Client: The target is a DUF1801 domain-containing protein from Ignavibacteria bacterium: METKTTTIDQYLKTVDADKRRVLEDIRSSIRALVPDAVECINYGVPTFKLNGKNLIHFAAAKNHCSLFPGPGAIAAFSEELTAFATSKGTIRFTVESPLPKSLVRKIVKHLVEKTSSRA

The starting nanobody, numbered sequentially along its chain, is: QVQLVEYGGGSVQAGGYLRLSCVASGSVSSIYYQGWYRQAPGKERELVASILIFGSTEYADSVKGRFTISRDNAKNTVYLQMNSLKPEDTAVYYCAAVTTSSFDAPYWGQGTQVTVSS

Co-folded model of the target and the binder:
């Protein structure tokens, strides 16, 4: 598919249905927790911004999905993330082993608190 | 820290071709996006082509069908093959990389001049 994407809706239309459903769940959780966050596409990937700054990103790959909460969040949740492949700034998961909704919520709350504490 | 160095710029006649390379070093494992941008005198820097670590590519309409971006993961190198060059392609071409820890601030190369004469 050679379609340009400028919105998360457009991006997700290019994603396989099973991955789309999992990423839509994450998107919905973020929208519910952070109603003031703004959706965009930042350097090719779905992004939520809060107060003009990047909050969190996510993407689909050929054989997995990724959440990009940043290295600080990955360090903070290292015990909860032992079942998932991680690298600097990236959490990998699959449709078959998705991130638990409660963990996604904890990560997002952590990121929001860090953003709010920056006066 | 990521460092980017561009190679392959130069002068060529219209209709010719050039191949640019962008070699990344440093903390390269966190790169998820690489792109080629260009800036002509008096104009804003514009996206030419980009590639995600997952393989998706994007091209500016003005270069689609003429330029191809590709990546050699073993060499941490991104290429821009420029065919059917036009005088309008004359610009400084910059390589950019975005990491999972630098989403707000891309790393940039120093740029390489491409000049296409009629």
């Amino acid at each position: 598919m050679e379609t340009k994407t400028t919105t998360i809706d457009q991006y997700l239309k290019t994603v396989d249905a099973d991955k789309r459903r999992v990423l839509e769940d994450i998107r919905s959780s973020i929208r519910a927790l952070v109603p003031d966050a703004v959706e965009c596409i930042n350097y090719g990937v779905p992004t939520f911004k809060l107060n003009g700054k990047n909050l969190i990103h996510f993407a689909a790959a050929k054989n997995h999905c990724s959440l990009f909460p940043g290295p600080g969040a990955i360090a903070a949740f290292s015990e909860e993330l032992t079942a998932f492949a991680t690298s600097k700034g990236t959490i990998r998961f699959t449709v078959e082993s998705p991130l638990p909704k409660s963990l996604v919520r904890k990560i997002v709350k952590h990121l929001v608190e860090k953003t709010s504490s920056r006066a | 820290q990521v460092q980017l160095v561009e190679y392959g710029g130069g002068s060529v006649q219209a209709g010719g071709y050039l191949r640019l390379s962008c070699v990344a070093s440093g903390s390269v494992s966190s790169i998820y996006y690489q792109g080629w941008y260009r800036q002509a005198p008096g104009k804003e820097r514009e996206l030419v082509a980009s590639i995600l670590i997952f393989g998706s590519t994007e091209y500016a309409d003005s270069v689609k069908g003429r330029f191809t971006i590709s990546r050699d993961n073993a060499k941490n190198t991104v290429y821009l093959q420029m065919n059917s060059l036009k005088p309008e392609d004359t610009a400084v071409y910059y390589c950019a990389a975005v990491t999972t820890s630098s989403f707000d601030a891309p790393y940039w190369g120093q740029g390489t001049q491409v000049t296409v004469s009629s």

Consultant: Every structure and binding outcome here is a computed prediction rather than a measurement.

Client: Should binder mutations Y32V and F103T go into affinity maturation?

Consultant: No; they are predicted to undermine binding severely. In CDR1, Y32 hydrogen-bonds to the backbone of target N42 and lies against target Y43 and V45. In CDR3, F103 meets target H57 and F68, with backbone hydrogen bonds to target N42 and N54. With both rings gone, no reliable pose emerges, though neither mutation can be blamed alone.

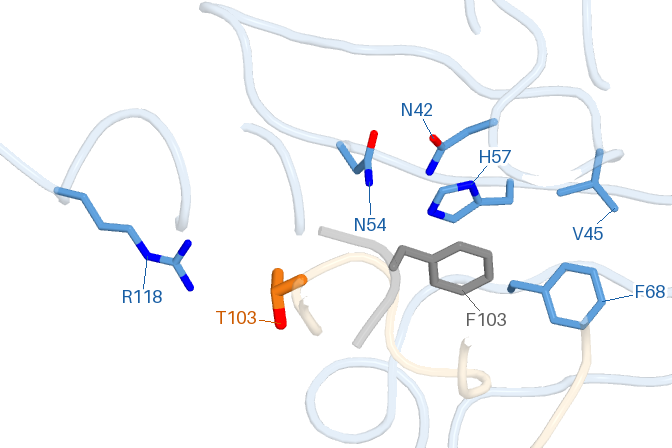
F103T overlaid on the earlier pose, with the old side chain gray, the new orange, and target residues including H57 and F68 blue. Here and below, any dashes link polar atoms that lie close in one sampled model; the text follows the consensus of the predictions, so the two can differ.

Client: Verdict on F103H with D104S?

Consultant: Strongly detrimental, by prediction, with no dependable pose. Histidine is more polar than phenylalanine and may suit target F68 poorly, while serine may be too short to keep D104's hydrogen bond to target N54.

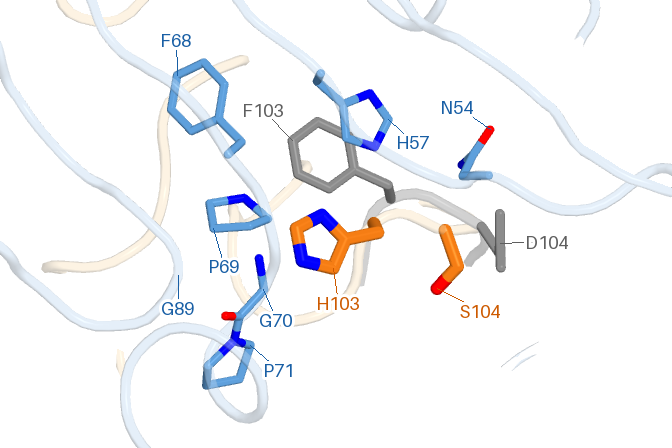
F103H and D104S overlaid on the earlier pose, near target N54, H57 and F68.

Client: Will the target be bound less tightly after Y33W, S101T and F103W?

Consultant: No, more tightly in the model, making this the running best. W33 keeps the contact with target Y43, and T101 reaches target K88 as well as P71. W103 gives up the backbone hydrogen bonds but adds target V45 to H57 and F68, while binder E58 loosens from target K4. Extra nonpolar surface plausibly helps, though the three mutations aren't separated.

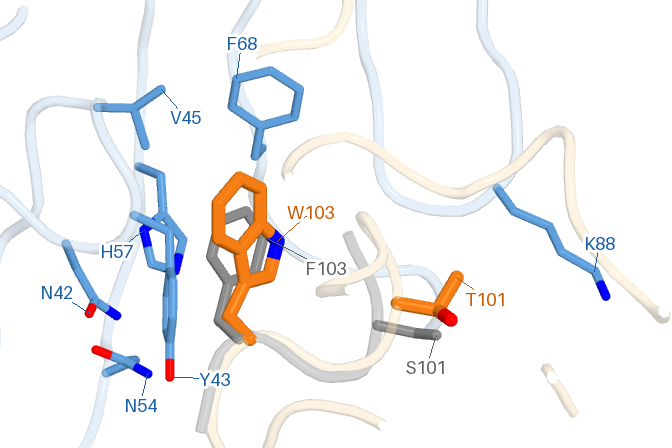
F103W and S101T beside target V45, H57, F68 and K88.

Client: Should T100H be carried forward?

Consultant: No; it is expected to weaken binding. T100 rests on target F68 and hydrogen-bonds to the backbone of target K88. Histidine may disturb that arrangement in this design, but the pose is too uncertain to tell.

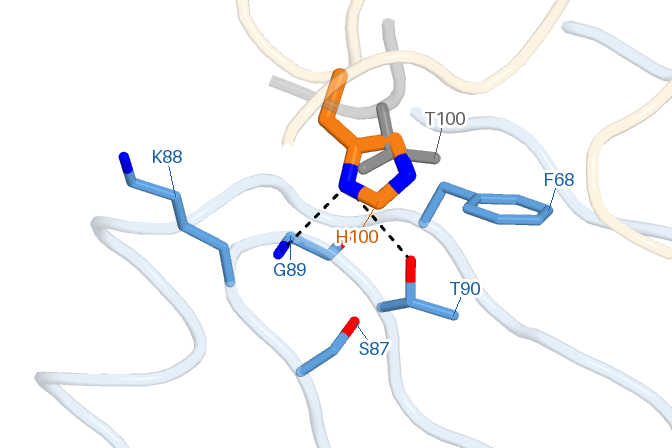
T100H near target F68, K88 and G89.

Client: And the verdict on T100H paired with W103F?

Consultant: Computed to be detrimental. The pose shifts: H100 leaves target F68 and K88, hydrogen-bonding instead to target N54 and H57. Where W103 covers target V45, H57 and F68, F103 meets only target K53. The new bonds apparently don't repay the lost packing.

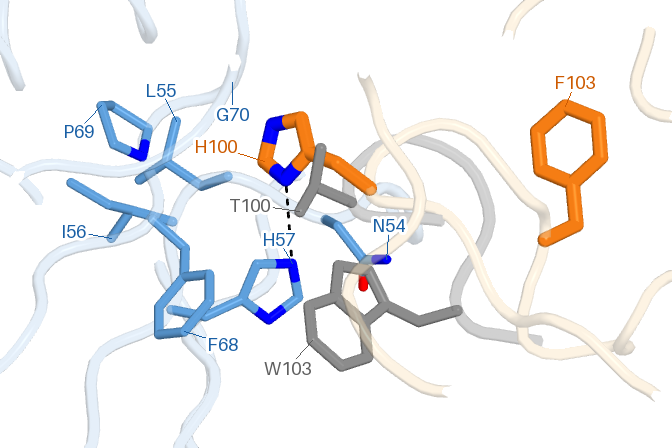
T100H and W103F, with the old binder overlaid on the new pose, near target N54, L55 and H57.

Client: Does the grip loosen with L52G and T101E?

Consultant: Yes, predicted binding is weaker. Glycine removes L52's contact with target G44 and may make CDR2 floppier. E101 forms a salt bridge with target K88 but loses target P71, so an added charge pair doesn't guarantee a gain.

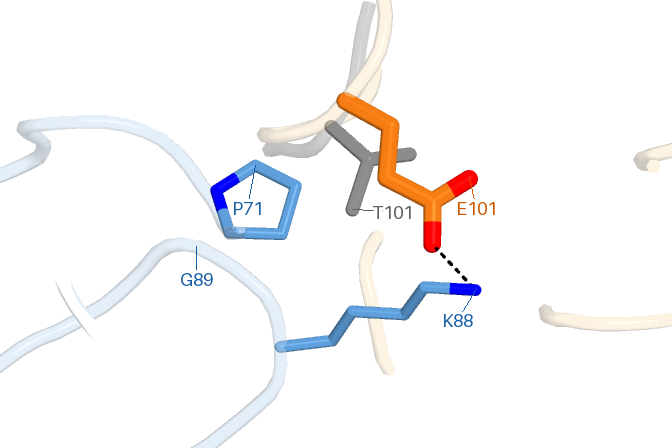
T101E beside target P71 and K88.

Client: Do L52R and E58Y belong in the next round?

Consultant: No; modelled binding falls. R52 keeps the contact with target G44 and adds a hydrogen bond to its backbone, while Y58 loses E58's faint contact with target K4 and T5. Partly burying arginine's charge may cost more than that bond returns.

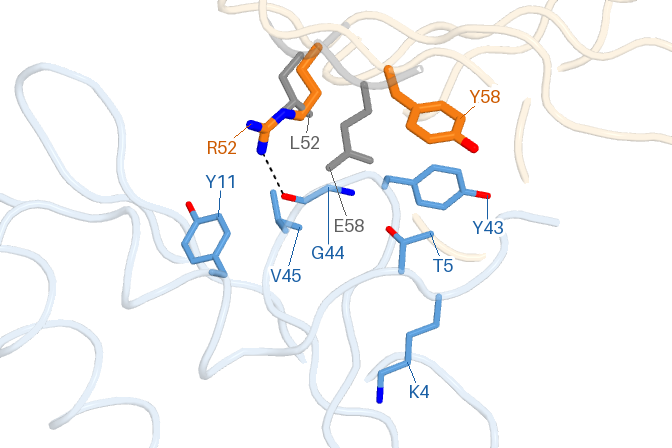
L52R and E58Y near target K4, T5 and G44.

Client: Verdict on W33P?

Consultant: Highly detrimental in the prediction, which finds no convincing pose. Proline removes the ring lying against target Y43 and constrains the backbone, so lost packing, a distorted CDR1 or both could be responsible.

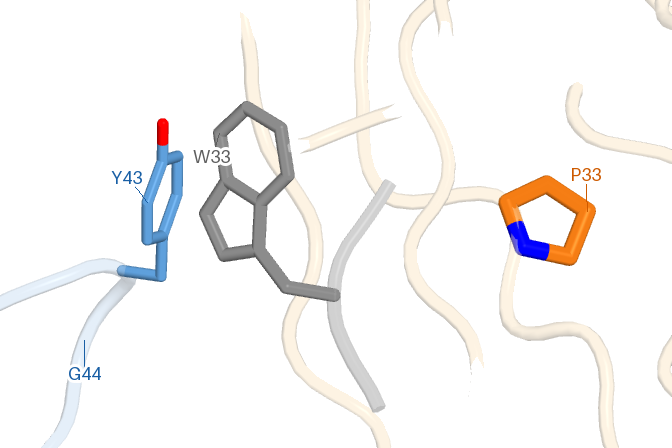
W33P overlaid on the earlier pose, beside target Y43 and G44.

Client: Will the target be held less tightly after Y32L?

Consultant: No, more tightly by prediction, so L32 joins the running best. Y32 touches target V45 and F68 at this stage, whereas leucine keeps only F68. The contacts don't explain the gain; perhaps a smaller nonpolar side chain fits more comfortably.

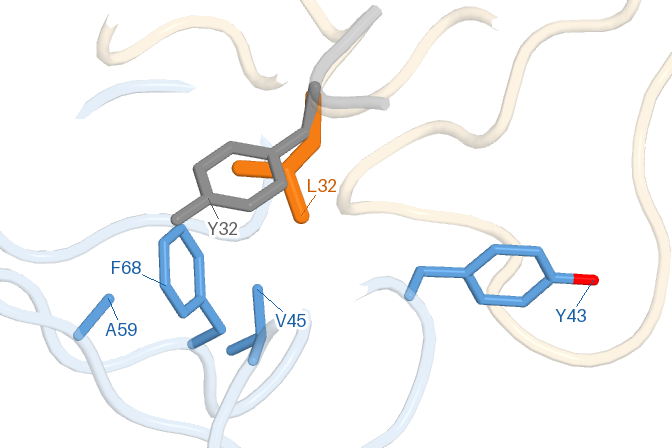
Y32L among target Y43, V45 and F68.

Client: Should T99L and P106I go forward?

Consultant: Yes; they boost computed binding and both stay. Binder position 99 makes no lasting target contact before or after, and position 106 still only grazes target Y43. T100 even loses its hydrogen bond to target K88, and T101 its contact with target P71. Any benefit may come indirectly, through CDR3's shape.

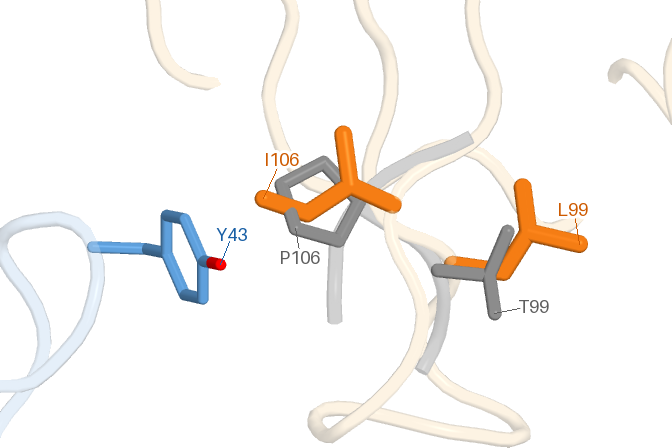
P106I and T99L, with target Y43.

Client: What's the verdict on L52F with D104S?

Consultant: Detrimental, as modelled. Binder position 52 trades target V45 for Y43 and G44, and binder F54 gains target A60, but S104 drops the hydrogen bond to target N54. That loss is a plausible cause, although this round doesn't isolate it.

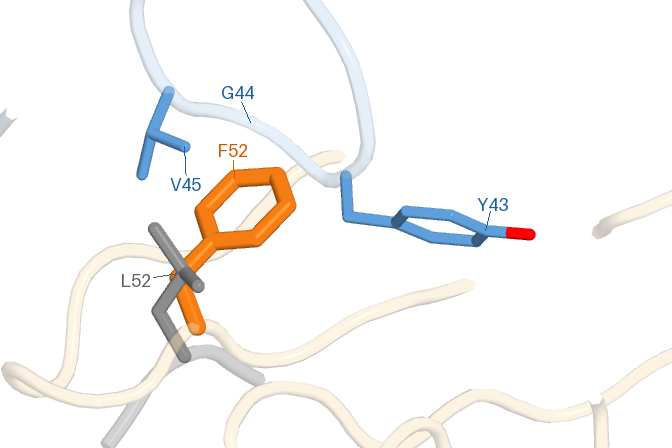
L52F beside target Y43, G44 and V45.

Client: Is binding weaker after W33K and L52M?

Consultant: Yes, it is predicted to be far weaker. These positions leave target Y43 and V45 as the nanobody adopts a different pose, with K33 hydrogen-bonding to the backbone of target A119 and M52 against target E113. Like W33P, this suggests the ring at binder position 33 anchors the interface.

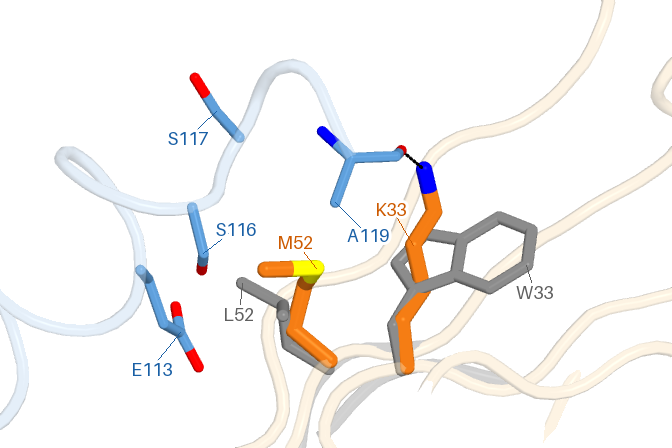
L52M and W33K, with the old binder overlaid on the new pose, near target E113 and A119.

Client: Are F54I, V98G and T101V worth keeping?

Consultant: No; expected binding drops sharply, with no trustworthy pose. Beforehand, F54 covers target A59, A61 and F68, V98 meets target Y43, and T101 meets target K88. Shrinking the first two probably strips away useful packing, though losing threonine's hydroxyl could also matter.

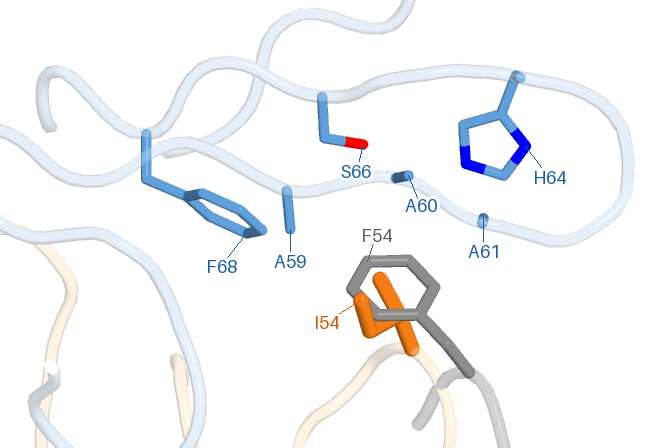
F54I near target A59, A61 and F68.

Client: Verdict on L52M together with T100H?

Consultant: Beneficial in the model, giving a new running best. H100 retains threonine's contacts with target F68 and G89 and adds target T90. M52 only brushes target Y43 and V45, where leucine sits against V45, and binder F54 gains target A60 and S66. Since T100H hurts in earlier rounds, its effect seems to depend on M52 or on the mutations adopted in between.

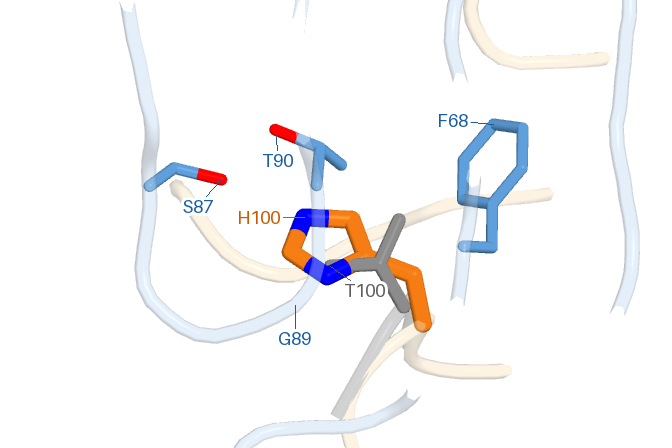
T100H beside target F68, G89 and T90.

Client: Will Q34R and S102N leave the target less tightly bound?

Consultant: No, tighter binding is predicted, and both enter the running best. Neither position touches the target consistently, before or after. Binder L32 gains contact with target Y43, so the loops may settle differently, but direct contacts offer no explanation.

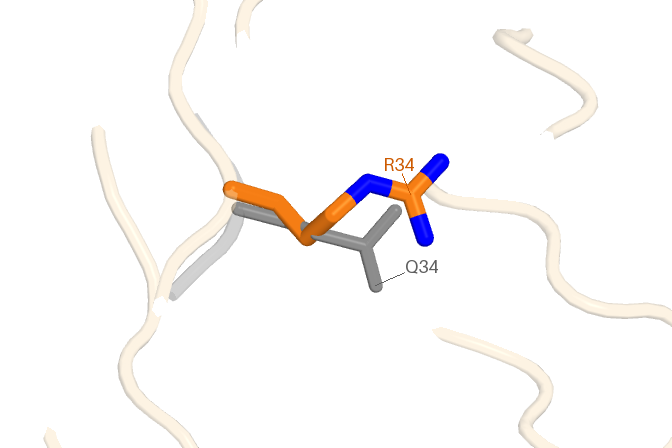
Q34R, with no target residue close enough to draw.

Client: Should W33F and W103F be adopted?

Consultant: No; they greatly undermine modelled binding. F33 still meets target Y43, and F103 keeps target V45, H57 and F68, but tryptophan's reach to target N42 and Y43 is gone. Binder L32 also loses target Y43, although M52 gains target G44. Ring size seems to matter at one or both positions.

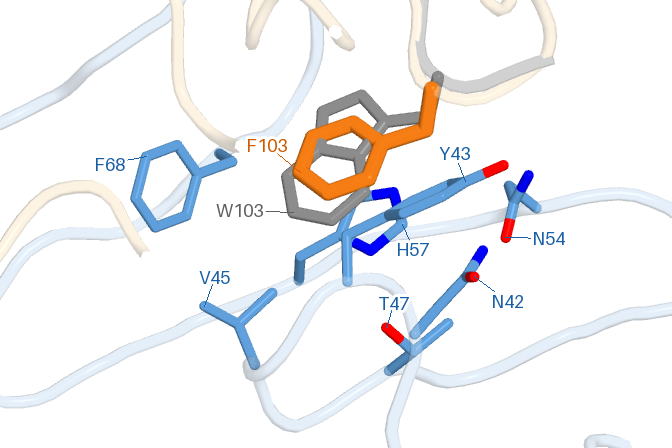
W103F among target N42, Y43, V45, H57 and F68.

Client: Which design is best overall?

Consultant: The one from the Q34R and S102N round, predicted to bind far better than the start, with a confidently modelled interface: QVQLVEYGGGSVQAGGYLRLSCVASGSVSSILWRGWYRQAPGKERELVASIMIFGSTEYADSVKGRFTISRDNAKNTVYLQMNSLKPEDTAVYYCAAVLHTNWDAIYWGQGTQVTVSS

It carries Y32L, Y33W, Q34R, L52M, T99L, T100H, S101T, S102N, F103W and P106I.

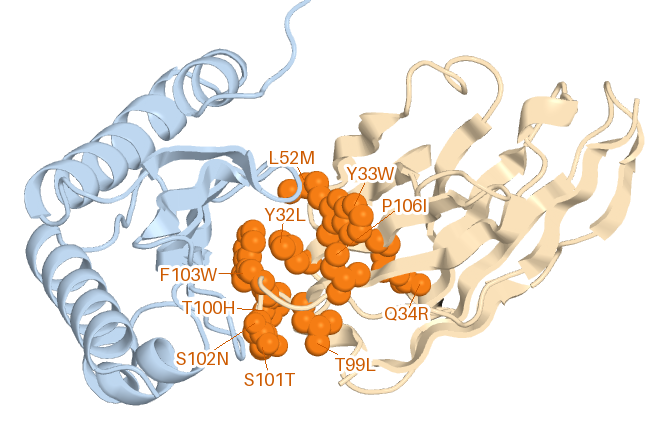
The final complex, with the target pale blue, the binder pale orange and the mutated side chains as orange spheres.

Client: So what does this target want from a binder?

Consultant: The predictions favor broad aromatic and nonpolar packing around target Y43 and F68. On the binder, that means tryptophans at 33 and 103, leucine at 32, valine at 98, and F54 spread over target A59 to A61, H64, S66 and F68. Polar residues complete the site: D104 hydrogen-bonds to target N54, T101 lies against target K88, and H100 reaches target G89 and T90, though histidine is favored only in the later setting.

They disfavor shrinking the key rings, especially putting proline at binder position 33. Designs with serine at 104, or glycine, arginine or phenylalanine at 52, also fare worse, always alongside other mutations. A new hydrogen bond or salt bridge doesn't ensure better predicted binding, while loop positions that hardly meet the target can be worth varying.